The target is a eukaryotic HIT domain-containing protein, a member of the histidine triad family. The site combines a short helix, neighbouring strands and several loops, and the binder is a nanobody, numbered here sequentially along its chain. All structures and binding changes described are predictions of a computational model rather than observations.

Target sequence: MAGDPNEKTIFDKIVSGEMPSHKVYEDERVLAFKDVNPKAPTHILIIPKNKDGLSQLRLAQAPQHVELLGHLMCAIAKIAHEQNLGDYRIVINDGPGAGQSVYHLHAHLLAGRPLGWPPG

Starting nanobody: DVQLVESGGGLVQPGGSLRLSCAASGRTFSDYAYGWFRQAPGKAREFVVAISENGNTLDAVSLEGRFTISRDNAKNTVYLQINSLRPEDTAVYYCASARNAWYAFDGREGNYDYWGQGTLVTVSS

Co-folded model of the target and the binder:
């Protein structure tokens, strides 16, 4: 059920600029933009600009992906601070049973309302 | 699989209005995004408007907001309201479904997984 790690997705079009997006953060390794179908007052997606085979989190390997994934997590913290989000939740879905439908690694950053527990 | 059946096409006068329906059968209507496309005689099929699983919409800028998509999850039906009809709106109109809003809002037919057979709208000249 995993997506093809070598196949382009709609998020590659967002990175290239072929598809417009509401970008909120960009550096040399990650891009963050608002979800088109938000589930919270703040709903930002954070993605590697080069997915490096990471169609899904389950494909991550040390040491190959350690720096990218660390950078992604630090970028999320920076975005949350700059946006004054206060409390937030990060979700990474892996596979269709968890709700993954774009096979380019992405983290959901959710904030701006009380979030239920358990998640999902 | 999803099956999509359009209806509501016909002959209309310029300046008039028409509502097309797209009945979806199969499971989980509420999980998908939907779009309307049209194909005028001798032309490529073009994107008209899309609606997300949560009801957010995106329309083609060139259509000047005359086309409004809506959905009724209780009836498993997508609608296209067409206002201020012009002769150039004459086309076969197709309903299609996509995995989610990201695919639907790109507006490219390759991103839509299931298609109806189309319904013809003719605007008299």
């Amino acid at each position: 059920m995993a997506g093809d790690p070598n196949e382009k997705t709609i998020f590659d079009k967002i990175v290239s600029g072929e598809m417009p997006s509401h970008k909120v953060y960009e550096d040399e390794r990650v891009l963050a933009f608002k979800d088109v179908n938000p589930k919270a007052p703040t709903h930002i997606l954070i993605i590697p600009k080069n997915k490096d085979g990471l169609s899904q989190l389950r494909l991550a390997q040390a040491p190959q992906h350690v720096e990218l994934l660390g950078h992604l997590m630090c970028a999320i913290a920076k975005i949350a601070h700059e946006q004054n989000l206060g409390d937030y939740r990060i979700v990474i879905n892996d596979g269709p049973g968890a709700g993954q439908s774009v096979y380019h690694l992405h983290a959901h950053l959710l904030a701006g309302r009380p979030l239920g527990w358990p998640p999902g | 699989d999803v099956q999509l059946v359009e209806s509501g096409g016909g002959l209309v006068q310029p300046g008039g209005s028409l509502r097309l329906s797209c009945a979806a059968s199969g499971r989980t209507f509420s999980d998908y995004a939907y779009g309307w496309f049209r194909q005028a005689p001798g032309k490529a099929r073009e994107f008209v408007v899309a609606i997300s699983e949560n009801g957010n919409t995106l329309d083609a800028v060139s259509l000047e907001g005359r086309f409004t998509i809506s959905r009724d999850n209780a009836k498993n039906t997508v609608y296209l309201q067409i206002n201020s009809l012009r002769p150039e709106d004459t086309a076969v109109y197709y309903c299609a479904s996509a995995r989610n809003a990201w695919y639907a809002f790109d507006g490219r037919e390759g991103n839509y997984d299931y298609w109806g057979q189309g319904t013809l709208v003719t605007v008299s000249s």

Initially, the binder's CDR2 loop gathers around target N37. From CDR3, W102 lies among mostly hydrophobic target residues, F105 rests on target V36, and D106 and R108 pair with target K13 and E18, respectively. Each design is compared with its parent, the best sequence up to that point.

## Design 1: W102K

W102K is predicted to loosen the binder's hold on the target. The parent's tryptophan lies against target F11, I14, M19, F33, D35, V36 and L45, whereas the lysine variant cannot be placed reliably. A flexible, charged side chain probably suits this largely nonpolar pocket poorly.

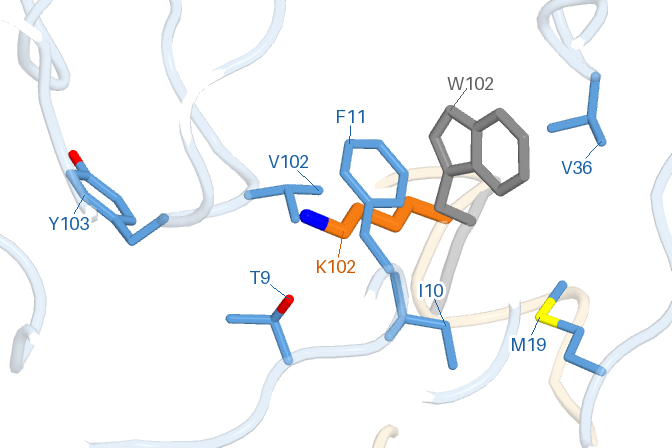
W102K overlaid on the parent's pose near target I10, F11, M19 and V36, with the old side chain gray, the new one orange and target residues blue. These views use one predicted model apiece and draw its polar contacts as dashes; the text follows the consensus of the predictions, so the two can differ.

## Design 2: S52G

The computed effect of S52G on binding is negative. The CDR2 serine hydrogen-bonds to target N37, and with glycine no dependable pose emerges. Removing the side chain may cost an interaction while making the loop more flexible.

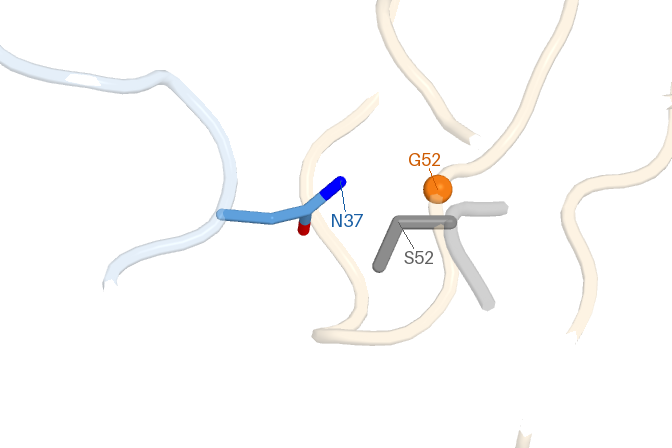
S52G beside target N37.

## Design 3: N56S

Following N56S, predicted binding is essentially unaltered. The asparagine hydrogen-bonds to target N37 and the V36 backbone, while serine only grazes these residues, and binder Y103 loses contact with target V102. These interactions seem dispensable, and the parent is retained.

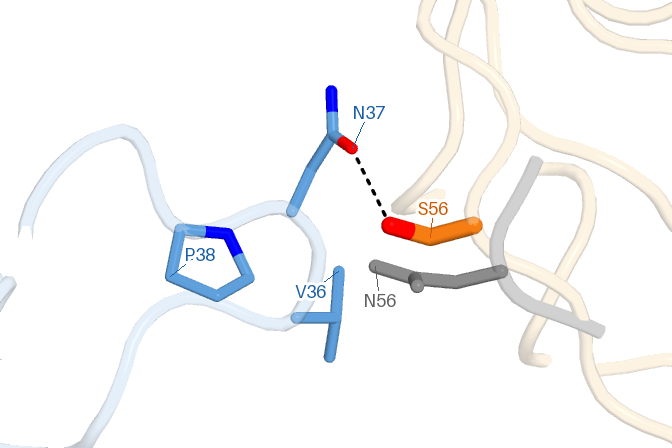
N56S with target V36, N37 and P38.

## Design 4: N100E

The N100E variant is about equal to the parent in modelled binding. Glutamate preserves this CDR3 position's hydrogen bond to target S101 and also packs against it, while binder N54 gains hydrogen bonds with target N37 and P38. The extra contacts bring no evident benefit, and N100 stays.

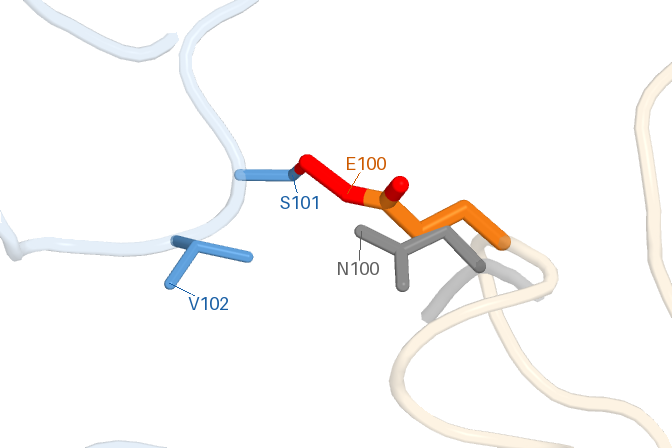
N100E near target S101 and V102.

## Design 5: N54Q/W102Y/Y103T

According to the model, N54Q/W102Y/Y103T likely diminishes binding. In the parent, N54 hydrogen-bonds to target N37 and K39, W102 occupies the pocket, and Y103 touches target V102. The variant's placement is uncertain. A smaller ring at 102 could fill the pocket less well, but no substitution can be singled out.

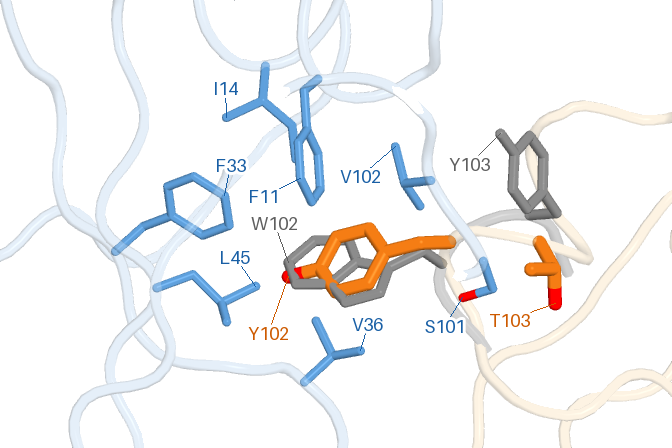
W102Y and Y103T among target F11, I14, F33, V36 and V102.

## Design 6: N54P

N54P leaves the predicted grip on the target weaker. Proline has neither the side-chain amide that suits target N37 and K39 nor a backbone NH, and it restricts loop geometry. That restriction may be the problem, although the model offers no trustworthy pose to examine.

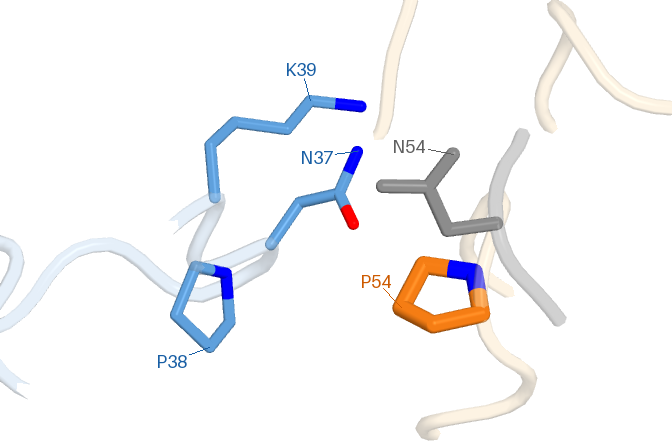
N54P beside target N37, P38 and K39.

## Design 7: A101R/F105T/N111T

The modelled effect of A101R/F105T/N111T is unfavorable. In the parent's CDR3, A101 brushes target V36 and N37, F105 packs against V36, and N111 only just reaches target I10. The variant has no well-defined pose. Crowding by arginine and loss of the aromatic ring are both plausible causes, but cannot be separated here.

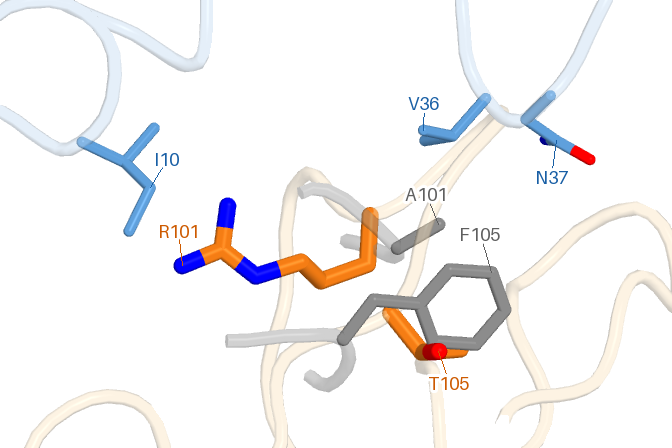
A101R and F105T overlaid on the parent's pose near target I10, V36 and N37.

## Design 8: S52T

With S52T, predicted binding is greatly enhanced. Threonine keeps the hydrogen bond to target N37 and adds packing against it, while binder N54 gains backbone-mediated hydrogen bonds with target N37 and P38. Similar N54 bonds brought no benefit in design 4, so threonine's extra methyl group, adding contact and perhaps steadying the loop, is the likelier explanation. This design becomes the parent.

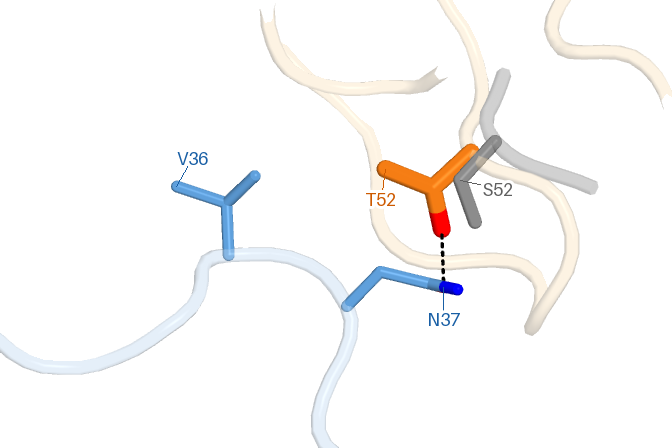
S52T against target V36 and N37.

## Design 9: N54S

Set against the new parent, the N54S variant is inferior in computed binding. Serine still hydrogen-bonds to target N37, but loses asparagine's packing there and its bond to the target P38 backbone. These losses may matter in this version of the loop, though they do not establish the cause.

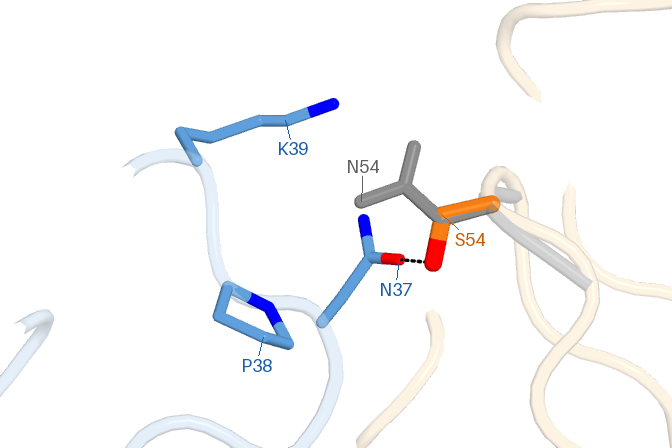
N54S near target N37, P38 and K39.

## Design 10: F105L

The model suggests that F105L weakens binding. Leucine contacts target V36 just as phenylalanine does, but binder T52 loses its hydrogen bond and packing with target N37. The larger ring may therefore help position CDR2 as well as cover a nonpolar surface.

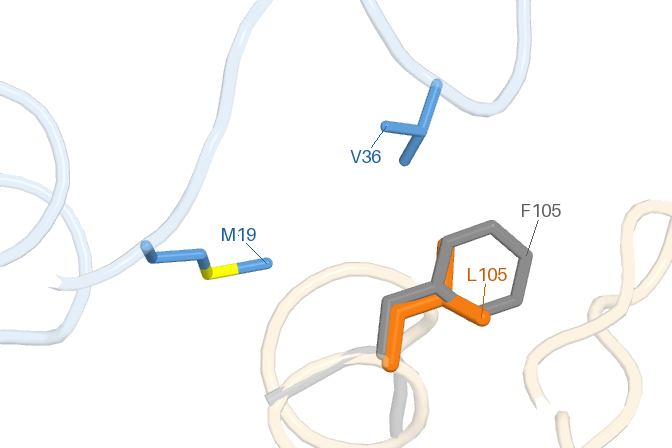
F105L with target M19 and V36.

## Design 11: E53Q/N54A/Y103L

E53Q/N54A/Y103L makes the predicted hold on the target much tighter. Glutamine keeps glutamate's hydrogen bond and packing with target N37, without the charge. Alanine gives up the bonds of N54, and leucine skims target S101 and V102, whereas tyrosine rested on target I10 in the parent.

Binder T52 meanwhile shifts from target N37 to V36, packing against it and bonding to its backbone. Binder L58 gains contact with target M19 as W102 loses it. The benefit may come from this reseating, and it shows that asparagine is not obligatory at 54. No substitution can be credited individually, and all three are carried forward.

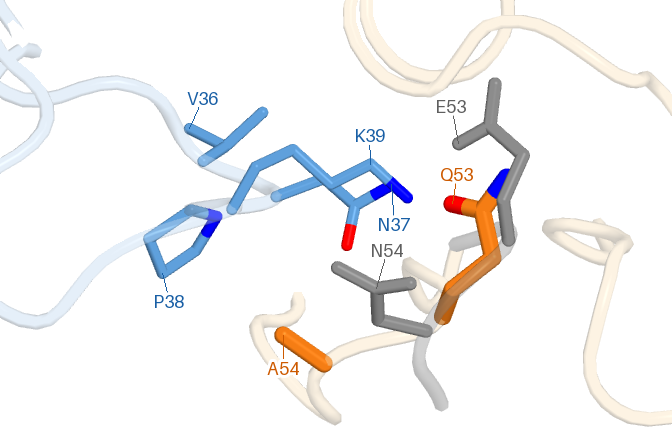
N54A and E53Q along target V36, N37, P38 and K39.

## Design 12: N56S

On this parent, the expected effect of N56S on binding is neutral. Serine hydrogen-bonds to the target V36 backbone as asparagine does. Either small polar residue appears adequate, in agreement with design 3, and N56 remains.

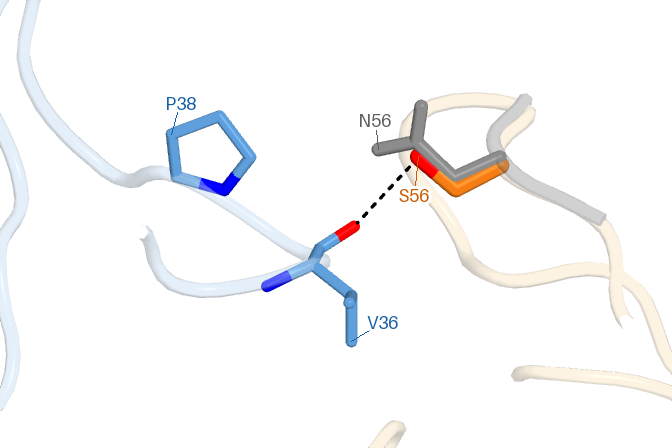
N56S beside target V36 and P38.

## Design 13: D106L

Following D106L, computed binding is sharply reduced. Aspartate packs against target I10 and forms a salt bridge with target K13, both in the helix. Leucine touches both residues but cannot pair with the lysine's charge, which probably accounts for the loss.

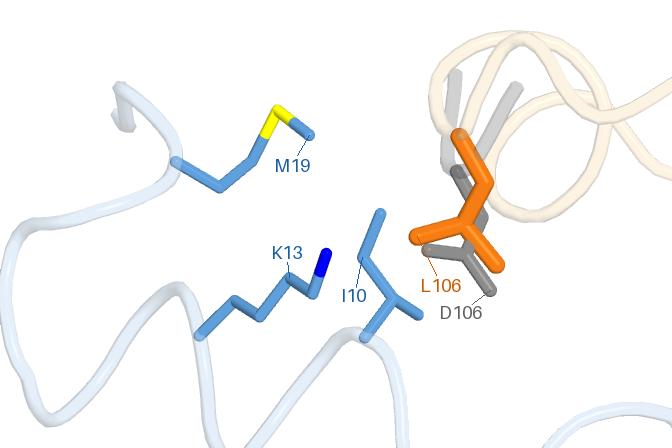
D106L near target I10, K13 and M19.

## Design 14: N56S/L103E/R108K

The N56S/L103E/R108K variant falls below the parent in predicted binding. Serine keeps the bond to the target V36 backbone. Glutamate grazes only target S101, whereas leucine also reaches V102, and lysine loses arginine's marginal contact with target E7. Since N56S alone is neutral, the CDR3 substitutions are the likelier cause, though such faint contacts explain little.

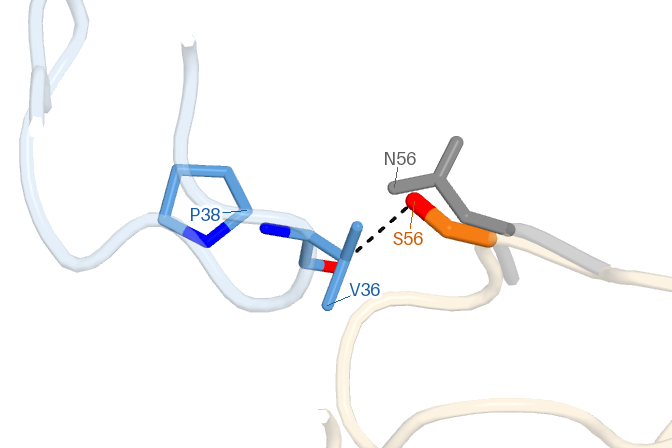
N56S, one of this design's substitutions, with target V36 and P38.

## Design 15: D106F

From the model's results, D106F likely diminishes binding severely. Phenylalanine spreads over target T9, I10 and K13, but the salt bridge disappears. As with leucine, nonpolar contact apparently cannot replace a negative charge beside target K13.

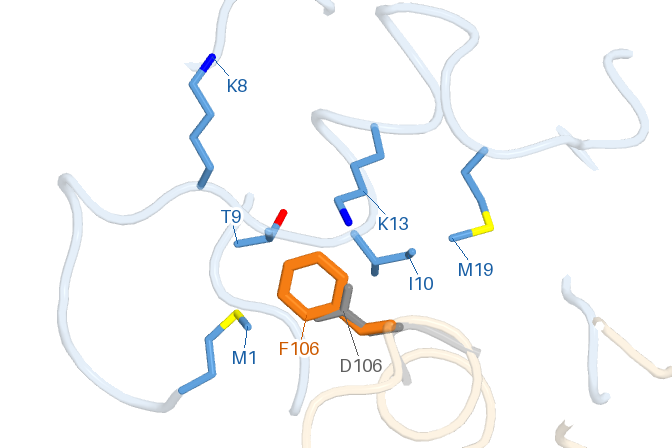
D106F against target T9, I10 and K13.

## Design 16: W102M

W102M leaves the modelled hold on the target far looser. Methionine still reaches target I10, F11 and V36, but loses I14, F33, L45 and D35, including the hydrogen bond that tryptophan makes to D35 in this parent. A new contact between binder L103 and target V102 does not compensate. Hydrophobicity alone seems insufficient: the pocket appears to favor the indole's breadth and its NH donor.

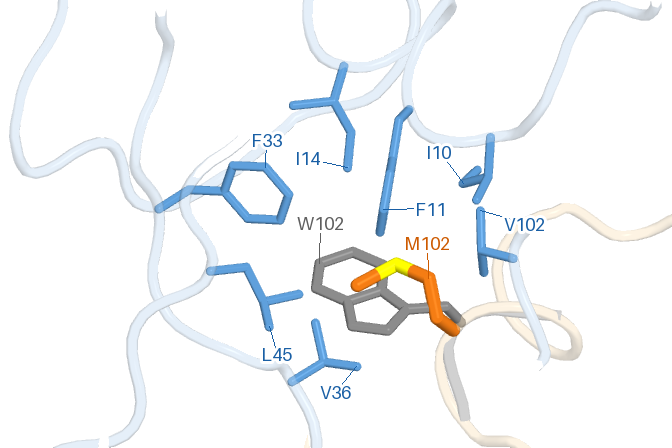
W102M among target I10, F11, I14, F33, V36 and L45.

## Design 17: L58H

The predicted effect of L58H on binding is positive. This CDR2 histidine keeps leucine's contact with target M19 but not P20. Elsewhere, binder N56 packs against target V36 and L103 settles onto target S101 and V102, while A101 loses contact with target N37. The histidine's own contacts do not explain the gain, which may reflect an adjusted overall fit. The substitution is kept.

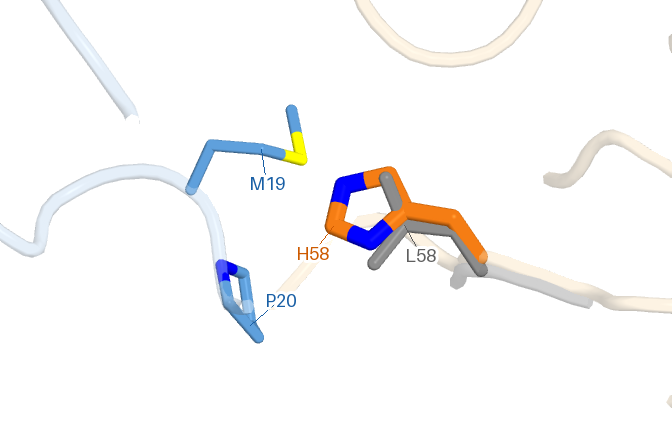
L58H beside target M19 and P20.

## What the target favors

The best design overall carries S52T/E53Q/N54A/L58H/Y103L. It is predicted to bind far better than the starting nanobody, and its interface is modelled with confidence.

Final nanobody: DVQLVESGGGLVQPGGSLRLSCAASGRTFSDYAYGWFRQAPGKAREFVVAITQAGNTHDAVSLEGRFTISRDNAKNTVYLQINSLRPEDTAVYYCASARNAWLAFDGREGNYDYWGQGTLVTVSS

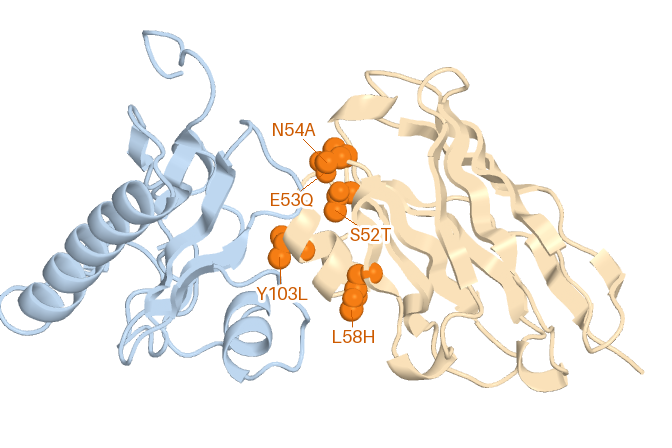
The final complex, with the target pale blue, the binder pale orange and side chains that differ from the start as orange spheres.

The predictions favor two anchors in CDR3. One is tryptophan at 102, filling the pocket of target I10, F11, I14, F33, V36 and L45 and hydrogen-bonding to D35. The other is a negative charge at 106, supplied by aspartate, opposite target K13. Beside them, phenylalanine at 105 covers target M19 and V36 and is preferred to leucine.

Along the target's V36 and N37, the model favors threonine at binder position 52, which offers both a hydroxyl and a little bulk. Q53, A54 and L103 are supported only as a group, and histidine is preferred to leucine at 58, next to target M19. Positions 56 and 100 tolerate the polar alternatives tried.

The substitutions to avoid, on these predictions, are lysine or methionine at 102, nonpolar residues at 106, glycine at 52, and proline or serine at 54. Additional contacts are no guarantee of better computed binding, particularly when they come at the expense of the salt bridge to target K13.